# Designing a minibinder for an ArsR family regulator

The target is an ArsR family transcriptional regulator from Halobacteria.

Target sequence: MTSDDSQRNGPEGCELSIDDDTIASVTDRPLETQVDLFSTLGNETRYRILLLLAEADEPVCGCEIEPHLDVGQSSISQSLSRLRKAGLVSRTKDGRWRYYEPTEIGETLAALVESDVATEPLIAD

Starting binder: SENEIEASKIYNRLLRDFDSMSDEEVKASLREMHALVKKMEDPKARLQYLIMLALGIHMFRQRKRAEAANQ

The predicted pose of the binder on its target:
């Protein structure tokens, strides 16, 4: 199972009996995008905003989000900005009004968070 | 956990071999990842691997769009 070399790779008896594919899956993976998305969605307000936008049939005005989430407009604006920076939400201007909708990745993430039924349509196309 | 390790292996093979994989091979890999994610009990782990799955799906859809543009 183990060799003398693997048992000598640290303090006495420390073993790293992990196969090469598992090691590569951790050490070589470009994680910056994943870490940014995880950090962005690890906030309840941002997560709820993404889900709300994904449930809407059309782009949503930023002014319409605040009443549904019981948080201040400043918090909504910061959350939308953070979601845009992470590539989960896009913004369009119509005059002075700003409208928001999920990006393709944002829609995919929102759908995957739902029930088990949502995955097959995302893959088939 | 075992499900997390296996999901990571599938994703890394997908990244490594993507250009040589057929559409059906890519879809099978994505379906297998999703099945593993559904077995994960830790909510933070589920979110992390759902993000990886979403990135894999996005990569596949970009390939399909590029193929359609070259029709």
């Amino acid at each position: 199972m183990t060799s003398d070399d693997s048992q000598r790779n640290g303090p006495e008896g420390c073993e790293l009996s992990i196969d090469d594919d598992t090691i590569a899956s951790v050490t070589d993976r470009p994680l910056e995008t994943q870490v940014d998305l995880f950090s962005t969605l690890g906030n309840e307000t941002r997560y709820r905003i993404l889900l709300l936008l994904a449930e809407a049939d059309e782009p949503v005005c930023g002014c319409e989000i605040e009443p549904h989430l019981d948080v201040g407009q400043s918090s909504i604006s910061q959350s939308l900005s953070r979601l845009r920076k992470a590539g989960l939400v896009s913004r369009t201007k119509d005059g002075r009004w700003r409208y928001y909708e999920p990006t393709e990745i944002g829609e995919t993430l929102a759908a995957l968070v739902e029930s088990d039924v949502a995955t097959e349509p995302l893959i088939a196309d | 956990s075992e499900n997390e390790i296996e999901a990571s292996k599938i994703y890394n093979r997908l990244l490594r071999d993507f250009d040589s994989m057929s559409d059906e091979e890519v879809k099978a890999s994505l379906r297998e990842m999703h099945a593993l994610v559904k077995k994960m009990e830790d909510p933070k782990a589920r979110l992390q691997y759902l993000i990886m799955l979403a990135l894999g799906i996005h990569m596949f859809r970009q390939r399909k769009r590029a193929e359609a543009a070259n029709q």

Every structure and binding effect described here is computed, not measured.

## The third helix and its partners

Q: Trial 1 puts L47G, A54V and F60L into the binder's third helix. What happens?

A: The mutations are predicted to impair binding. In the starting design, Leu47 rests on the target's Phe38, Ala54 fits against its Thr108 and Leu109, and Phe60 grazes its Ile123. The variant cannot be placed reliably. Glycine may remove useful packing and valine may crowd a tight spot, but neither is tested alone.

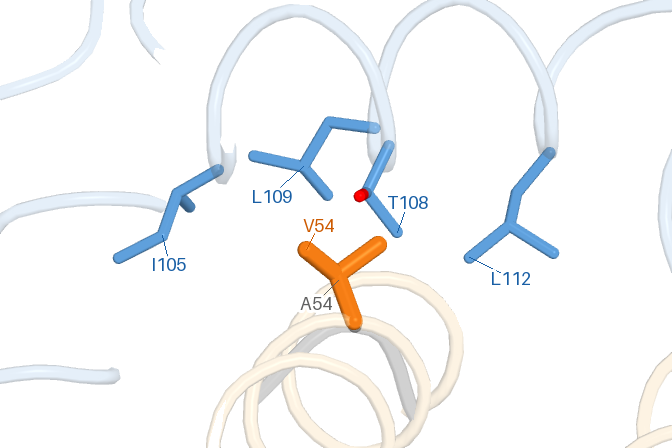
A54V laid onto the earlier pose near target Thr108 and Leu109, with the old side chain gray, the new one orange and target residues blue. Here and below, any dashes link polar atoms that lie close in one sampled model; the text counts only contacts that most of the models share.

Q: Trial 2 combines I5Y in the first helix with K44F and R61F in the third. How do these aromatic residues fare?

A: They are expected to hurt, so the starting design remains the running best. The binder's Ile5 and Lys44 hardly engage the target, whereas Arg61 forms a salt bridge with target Glu104 and a hydrogen bond to the backbone of target Leu122. Phenylalanine can make neither, which may explain why the variant's pose is uncertain.

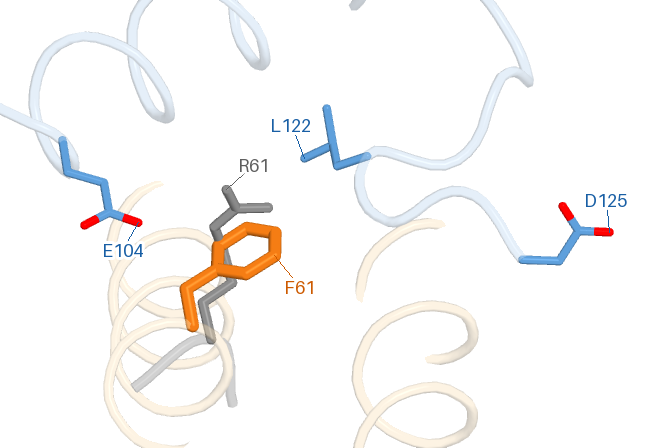
R61F beside target Glu104, Leu122 and Asp125.

Q: What do R46K, L50K and H58V, all on the third helix, do in trial 3?

A: They are predicted to stabilize the complex greatly, and this design becomes the running best. Lys46 forms a salt bridge with target Asp116, where arginine had no lasting partner. Lys50 pairs with the same aspartate, keeping leucine's contact with target Leu112 but not Val113. Val58 lies against target Ile105, as histidine did, and also meets Glu104, while the binder's Leu55 shifts from target Leu37 to Ile105. Both charge pairing and a better nonpolar fit could contribute.

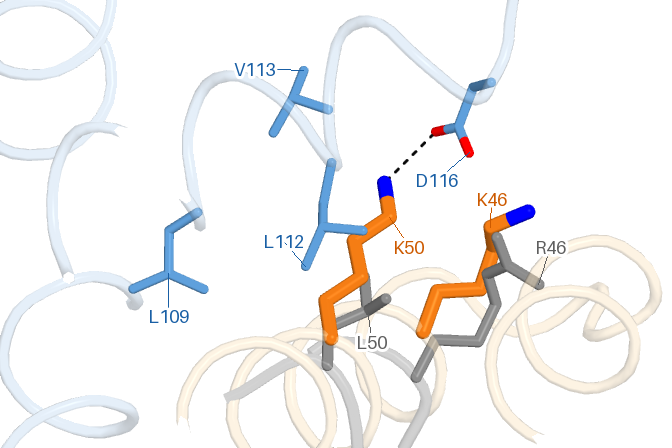
L50K and R46K near target Leu112, Val113 and Asp116.

Q: Trial 4 changes the charge of that helix with K46A, K50E and Q62E. What follows?

A: Affinity is expected to be sharply reduced, and no dependable pose emerges. Both lysines that paired with target Asp116 are gone. The binder's Glu50 would face that aspartate and its Glu62 would sit near target Glu104, so repulsion probably adds to the lost attraction.

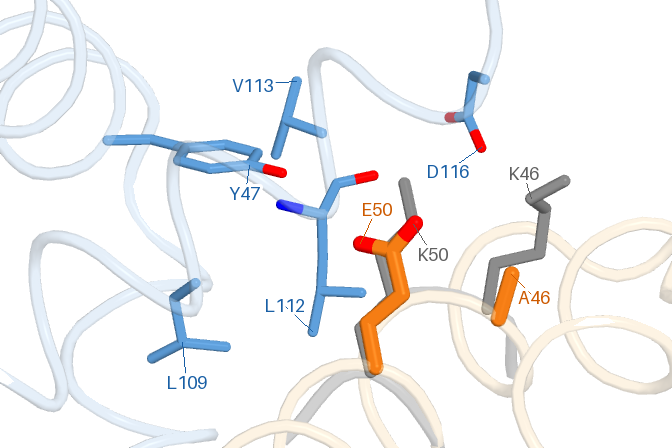
K50E and K46A laid onto the earlier pose near target Leu112, Val113 and Asp116.

Q: How does the design respond in trial 5 to S29A in the second helix and Q48M in the third?

A: The pair is predicted to destabilize the complex severely, leaving its geometry unresolved. In the running best, Ser29 has no steady hold on the target and Gln48 leans on target Phe38. Methionine would ordinarily suit an aromatic neighbor, so the contacts do not explain this result.

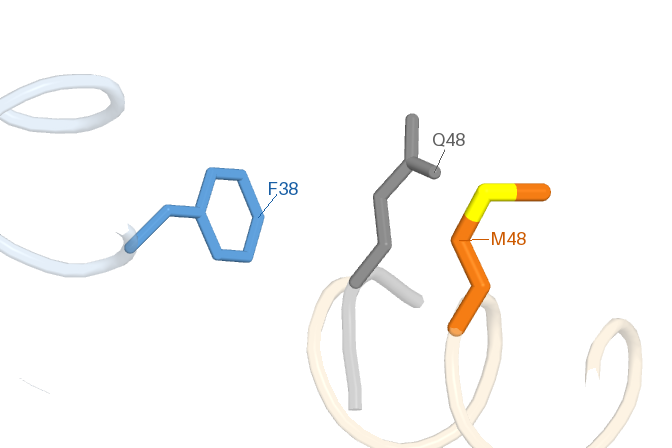
Q48M beside target Phe38.

Q: Trial 6 places P43F and K64R near opposite ends of the third helix. Does anything change?

A: Predicted binding stays about the same, and neither mutation is kept. Both positions previously lacked a regular partner. Now Phe43 meets target Tyr47, Arg64 forms a salt bridge with target Asp125, and the first helix gains contacts with target Thr22, Arg29 and Pro30. Added contacts do not necessarily mean higher predicted affinity.

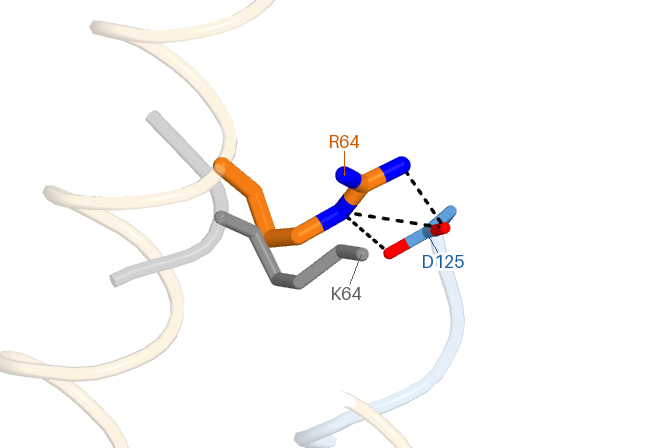
K64R beside target Asp125.

## The hydrophobic center

Q: In trial 7, K27W in the second helix joins A54Y and V58H in the third. What is the effect?

A: This set is expected to hurt badly, and the binder finds no convincing placement. Lys27 had touched target Ile123, while V58H restores the starting histidine beside target Ile105. Tyrosine is a likely culprit, since Ala54 sits against target Thr108 and Leu109 with seemingly little room. A54V also belonged to a losing variant, although neither enlargement is isolated.

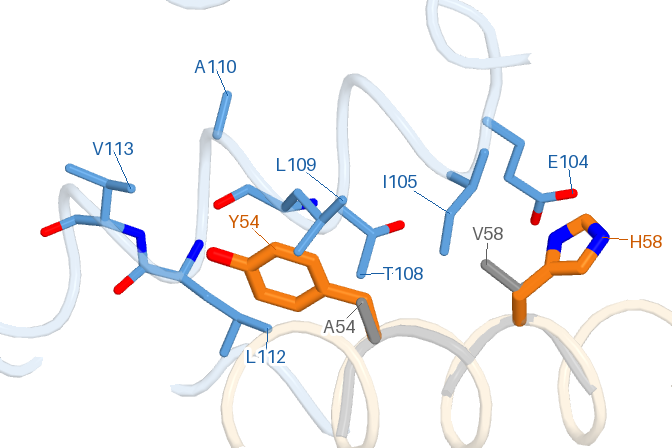
A54Y and V58H laid onto the earlier pose near target Glu104, Ile105, Thr108 and Leu109.

Q: Trial 8 pairs Q48M with K50Y on the third helix. How does it compare?

A: It is predicted to improve binding and becomes the running best. Met48 takes over glutamine's contact with target Phe38. Tyr50 trades the salt bridge to target Asp116 for a hydrogen bond and covers Val113 as well as Leu112, and the binder's Leu55 regains target Leu37. A ring tipped with a hydroxyl plausibly suits a greasy patch bordered by an acid. Because Q48M also appeared in trial 5, its own value is unclear.

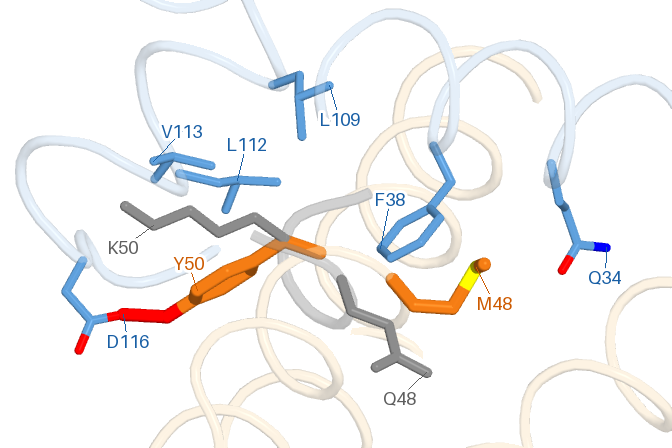
K50Y and Q48M near target Phe38, Leu112, Val113 and Asp116.

Q: What comes of trial 9, with R31V in the second helix and Y50F and L55R in the third?

A: A large loss of affinity is predicted, with no trustworthy pose. Valine cannot keep Arg31's salt bridge to target Glu120, and Phe50 lacks the hydroxyl that reached target Asp116. Arginine would also bring a charge to where Leu55 nestles among target Thr33, Gln34, Leu37 and Ile105, which is probably costly.

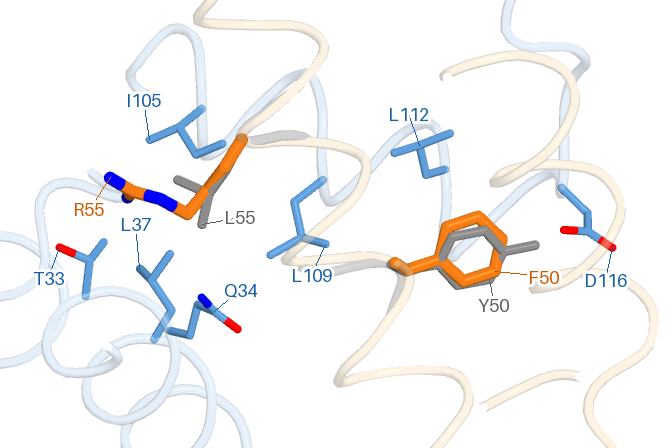
L55R and Y50F laid onto the earlier pose near target Leu37, Ile105, Leu112 and Asp116.

Q: Trial 10 tries H34M in the second helix with K44M and L55W in the third. How does it fare?

A: The combination is predicted to destabilize the complex. Met34 touches target Leu122 and Ile123 in place of Ala118 and Thr119, and Met44 settles on target Phe38. Trp55, however, keeps only target Ile105 among leucine's partners. Despite some new contacts elsewhere, the binder's Arg31 and Arg61 lose their salt bridges and Met52 leaves target Gln34, suggesting a disturbed fit.

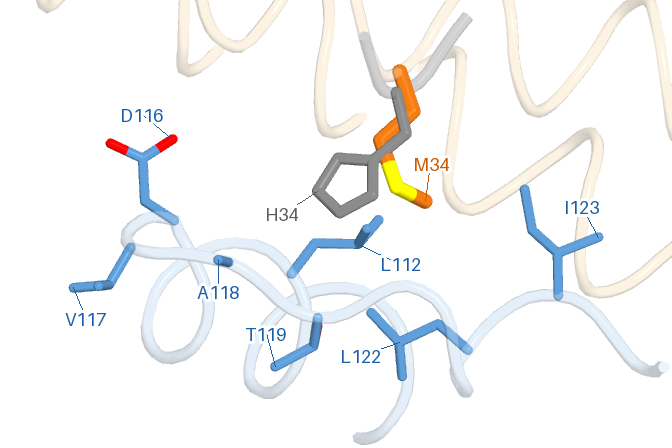
H34M near target Ala118, Thr119, Leu122 and Ile123.

## The polar rim

Q: Trial 11 makes Y11V in the first helix and F60M and R61H in the third. What results?

A: These mutations are predicted to impair binding greatly, and the pose becomes uncertain. Tyr11 and Phe60 only brush the target, at its Gln34 and Ile123. Arg61, by contrast, pairs with target Glu104 and donates hydrogen bonds to target Thr108 and the Leu122 backbone. Histidine, shorter and mostly neutral, probably cannot maintain that network, which agrees with trial 2.

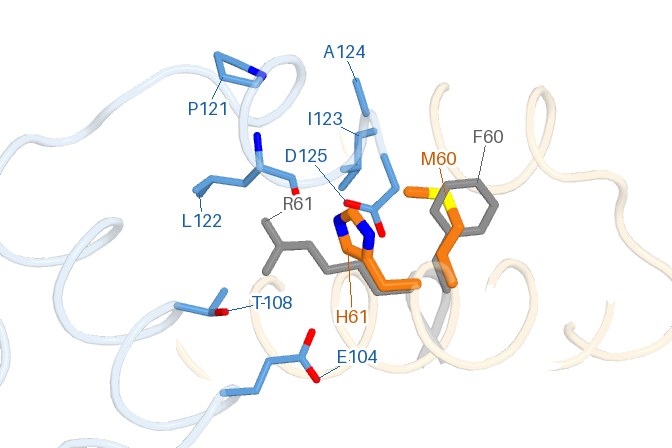
R61H and F60M laid onto the earlier pose near target Glu104, Thr108, Leu122 and Ile123.

Q: Trial 12 brings V26A to the second helix and K44D and M52Q to the third. What happens?

A: They are expected to enhance affinity, and all three pass into the running best. Gln52 lies against target Gln34 as methionine did, but its amide adds a hydrogen bond. Binder position 26 still has no regular target partner, and position 44 still only skims target Phe38. Elsewhere, Arg31 adds packing against target Glu120 and Ile51 against target Gln34, while the binder's Lys38 leaves target Asp116. The hydrogen bond is a plausible cause, though the other mutations may share the credit.

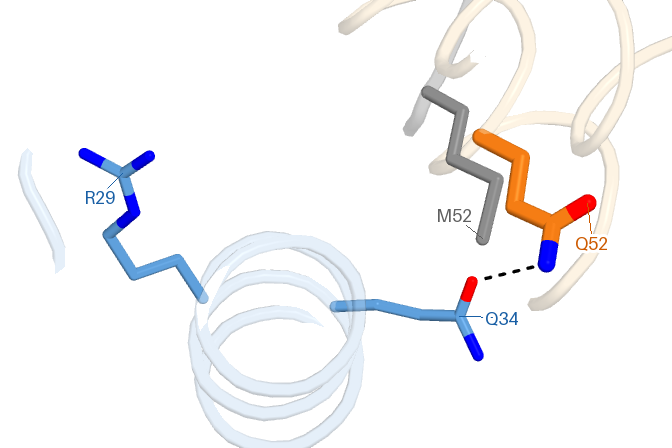
M52Q beside target Arg29 and Gln34.

Q: What do L30I in the second helix and Q62K in the third do in trial 13?

A: They are expected to hurt considerably, and no reliable complex is modelled. Leu30 had rested on target Ile123, and isoleucine's different branching might disturb that fit. Gln62 lies at the fringe of target Glu104, where lysine would seem welcome, so the contacts offer little explanation for so large a loss.

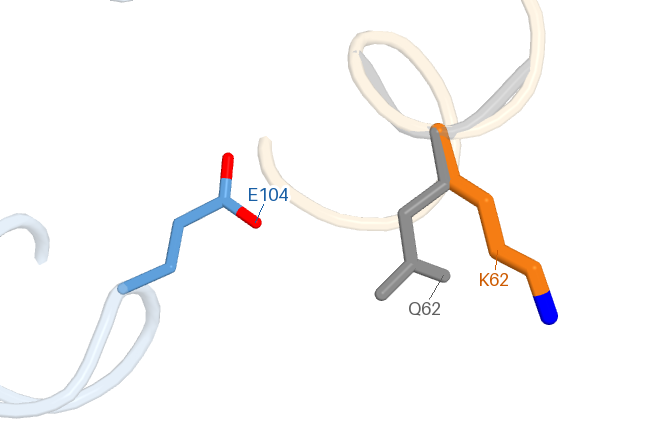
Q62K laid onto the earlier pose near target Glu104.

Q: Trial 14 introduces D44A and Q62F on the third helix. What is the outcome?

A: The complex is predicted to be strongly destabilized. Ala44 skims target Phe38 just as aspartate did, and Phe62 loses glutamine's faint touch on target Glu104. Farther away, the binder's Leu30 leaves target Ile123 and its Ile51 leaves target Gln34. The local changes are small, so the effect may be indirect.

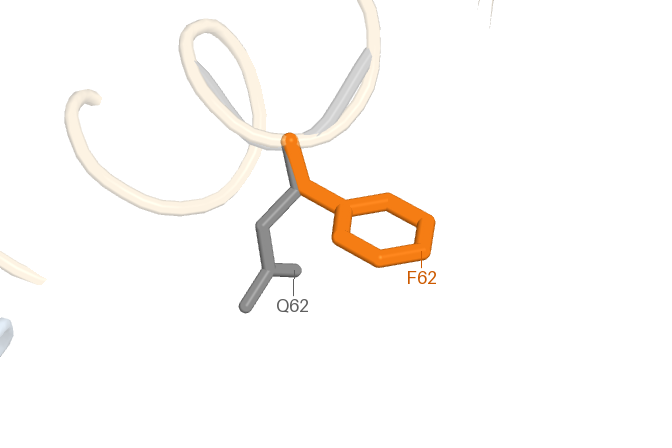
Q62F with the old binder laid onto the new pose and no target residue close enough to draw.

## Across the binding face

Q: In trial 15, V37I in the second helix accompanies Y50K and K64R in the third. How does the design respond?

A: Binding is predicted to be greatly impaired. The pose shifts, and Lys50 merely grazes target Val113 and Asp116, whereas tyrosine covered Leu112 and Val113. Ile37, like valine, makes no steady target contact. Arg64 gains a salt bridge to target Asp125, but the binder's Leu15, His34 and Leu55 lose target Pro30, Leu112 and Leu37, respectively. Lys50 was part of the gain in trial 3, so its value appears to depend on what it replaces and what surrounds it.

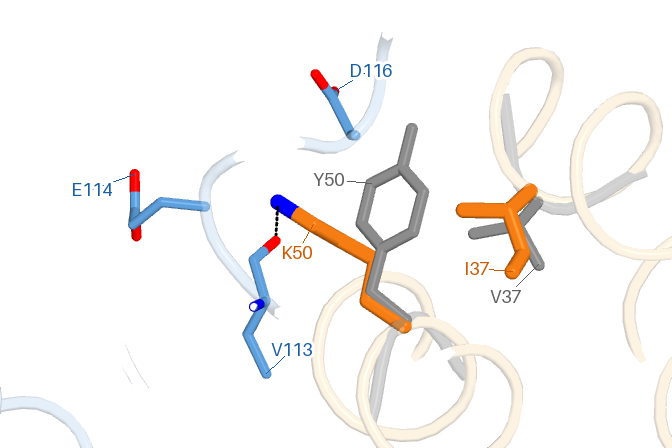
Y50K and V37I near target Val113, Glu114 and Asp116, with the old binder laid onto the new pose.

Q: Trial 16 makes L47N, I51F and R65K along the third helix. What follows?

A: The set is expected to reduce affinity steeply, with no clear docking position. Leu47 had covered target Phe38 and Leu41, Ile51 sat among target Gln34, Leu37, Phe38 and Leu109, and Arg65 paired with target Glu104. Asparagine may be too polar for its site and phenylalanine too bulky, while lysine keeps the charge but alters the geometry.

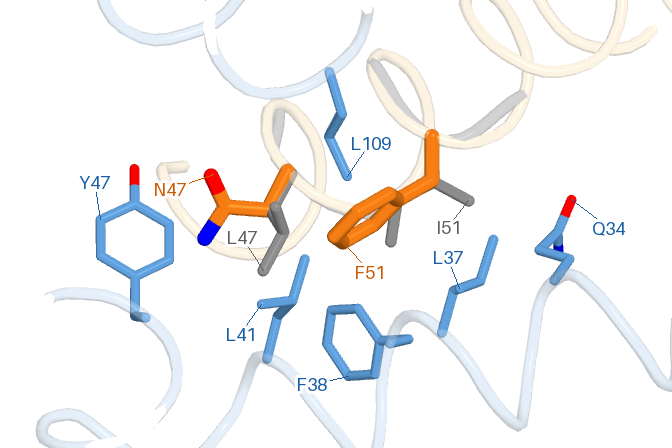
I51F and L47N laid onto the earlier pose near target Leu37, Phe38, Leu41 and Leu109.

Q: What about trial 17, with R31F and H34I in the second helix and R65L in the third?

A: Together they are predicted to destabilize the complex substantially. Phe31 still lies against target Glu120 and Ile123 but forms no salt bridge. Ile34 keeps target Thr119 and loses Leu112, Leu65 gives up the pairing with target Glu104, and the binder's Leu15 leaves target Pro30. Nonpolar side chains seem poor substitutes for charge beside these acids.

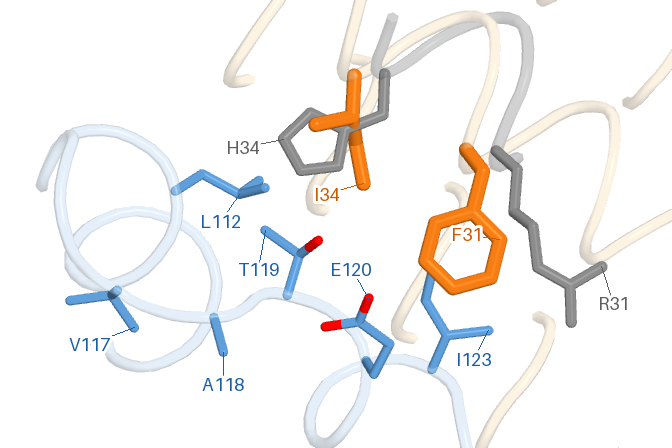
H34I and R31F near target Leu112, Thr119, Glu120 and Ile123.

Q: Trial 18 restores starting residues on the third helix through Y50L, Q52M and V58H. What is the effect?

A: The reversions are expected to hurt a great deal, and the pose is left in doubt. They remove the ring lying on target Leu112 and Val113, the amide bonded to target Gln34, and the valine against target Glu104 and Ile105. This supports the earlier mutations as a group without ranking them.

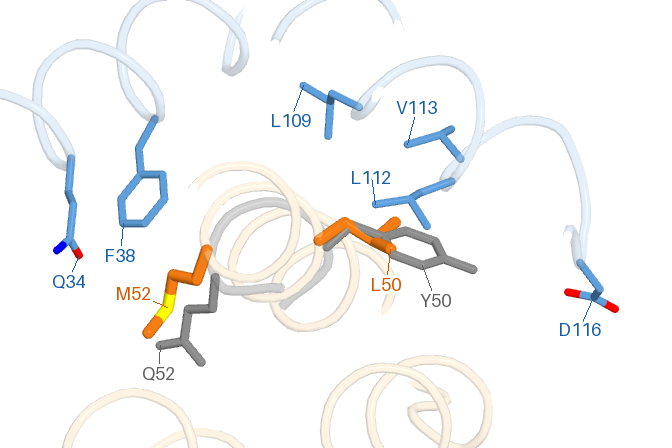
Y50L and Q52M near target Gln34, Leu112 and Val113.

## The whole interface

The overall best is the design from trial 12, predicted to bind far better than the start and modelled with a confident interface. It carries V26A, K44D, R46K, Q48M, L50Y, M52Q and H58V.

Final binder: SENEIEASKIYNRLLRDFDSMSDEEAKASLREMHALVKKMEDPDAKLMYYIQLALGIVMFRQRKRAEAANQ

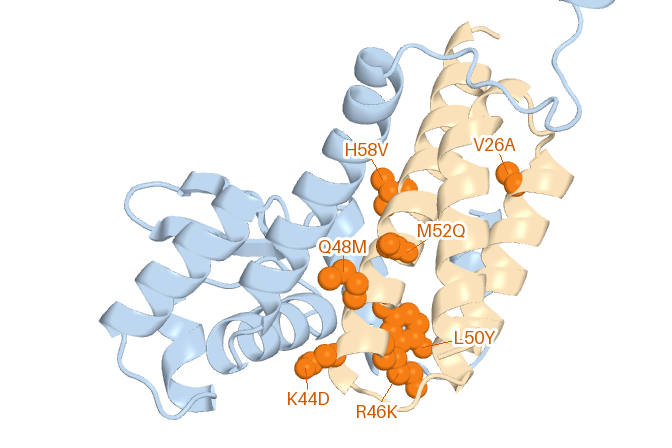
The final complex, with the target pale blue, the binder pale orange and side chains that differ from the start as orange spheres.

The predictions favor a binder whose third helix presents a closely fitted nonpolar face. Leu47, Met48 and Ile51 surround target Phe38, small Ala54 meets target Thr108 and Leu109, Leu55 and Val58 cover target Ile105, and Tyr50, Leu53 and Ile57 gather around target Leu112. Tyr50 keeps its packing in the final model but not its hydrogen bond to target Asp116.

Around that face, they favor matched polar partners: Arg61 and Arg65 for target Glu104, Arg31 for target Glu120, and Gln52 for target Gln34. The binder's Lys27, Leu30 and Phe60 add packing on target Ile123.

They disfavor variants with extra bulk at binder positions 51, 54 or 55, glycine or asparagine at 47, a charge at 55, an acid facing target Asp116, or replacements for those arginines. Every variant that changed the binder's Gln62 also fared poorly, for unclear reasons. Since the mutations always came in groups, each of these preferences remains an inference.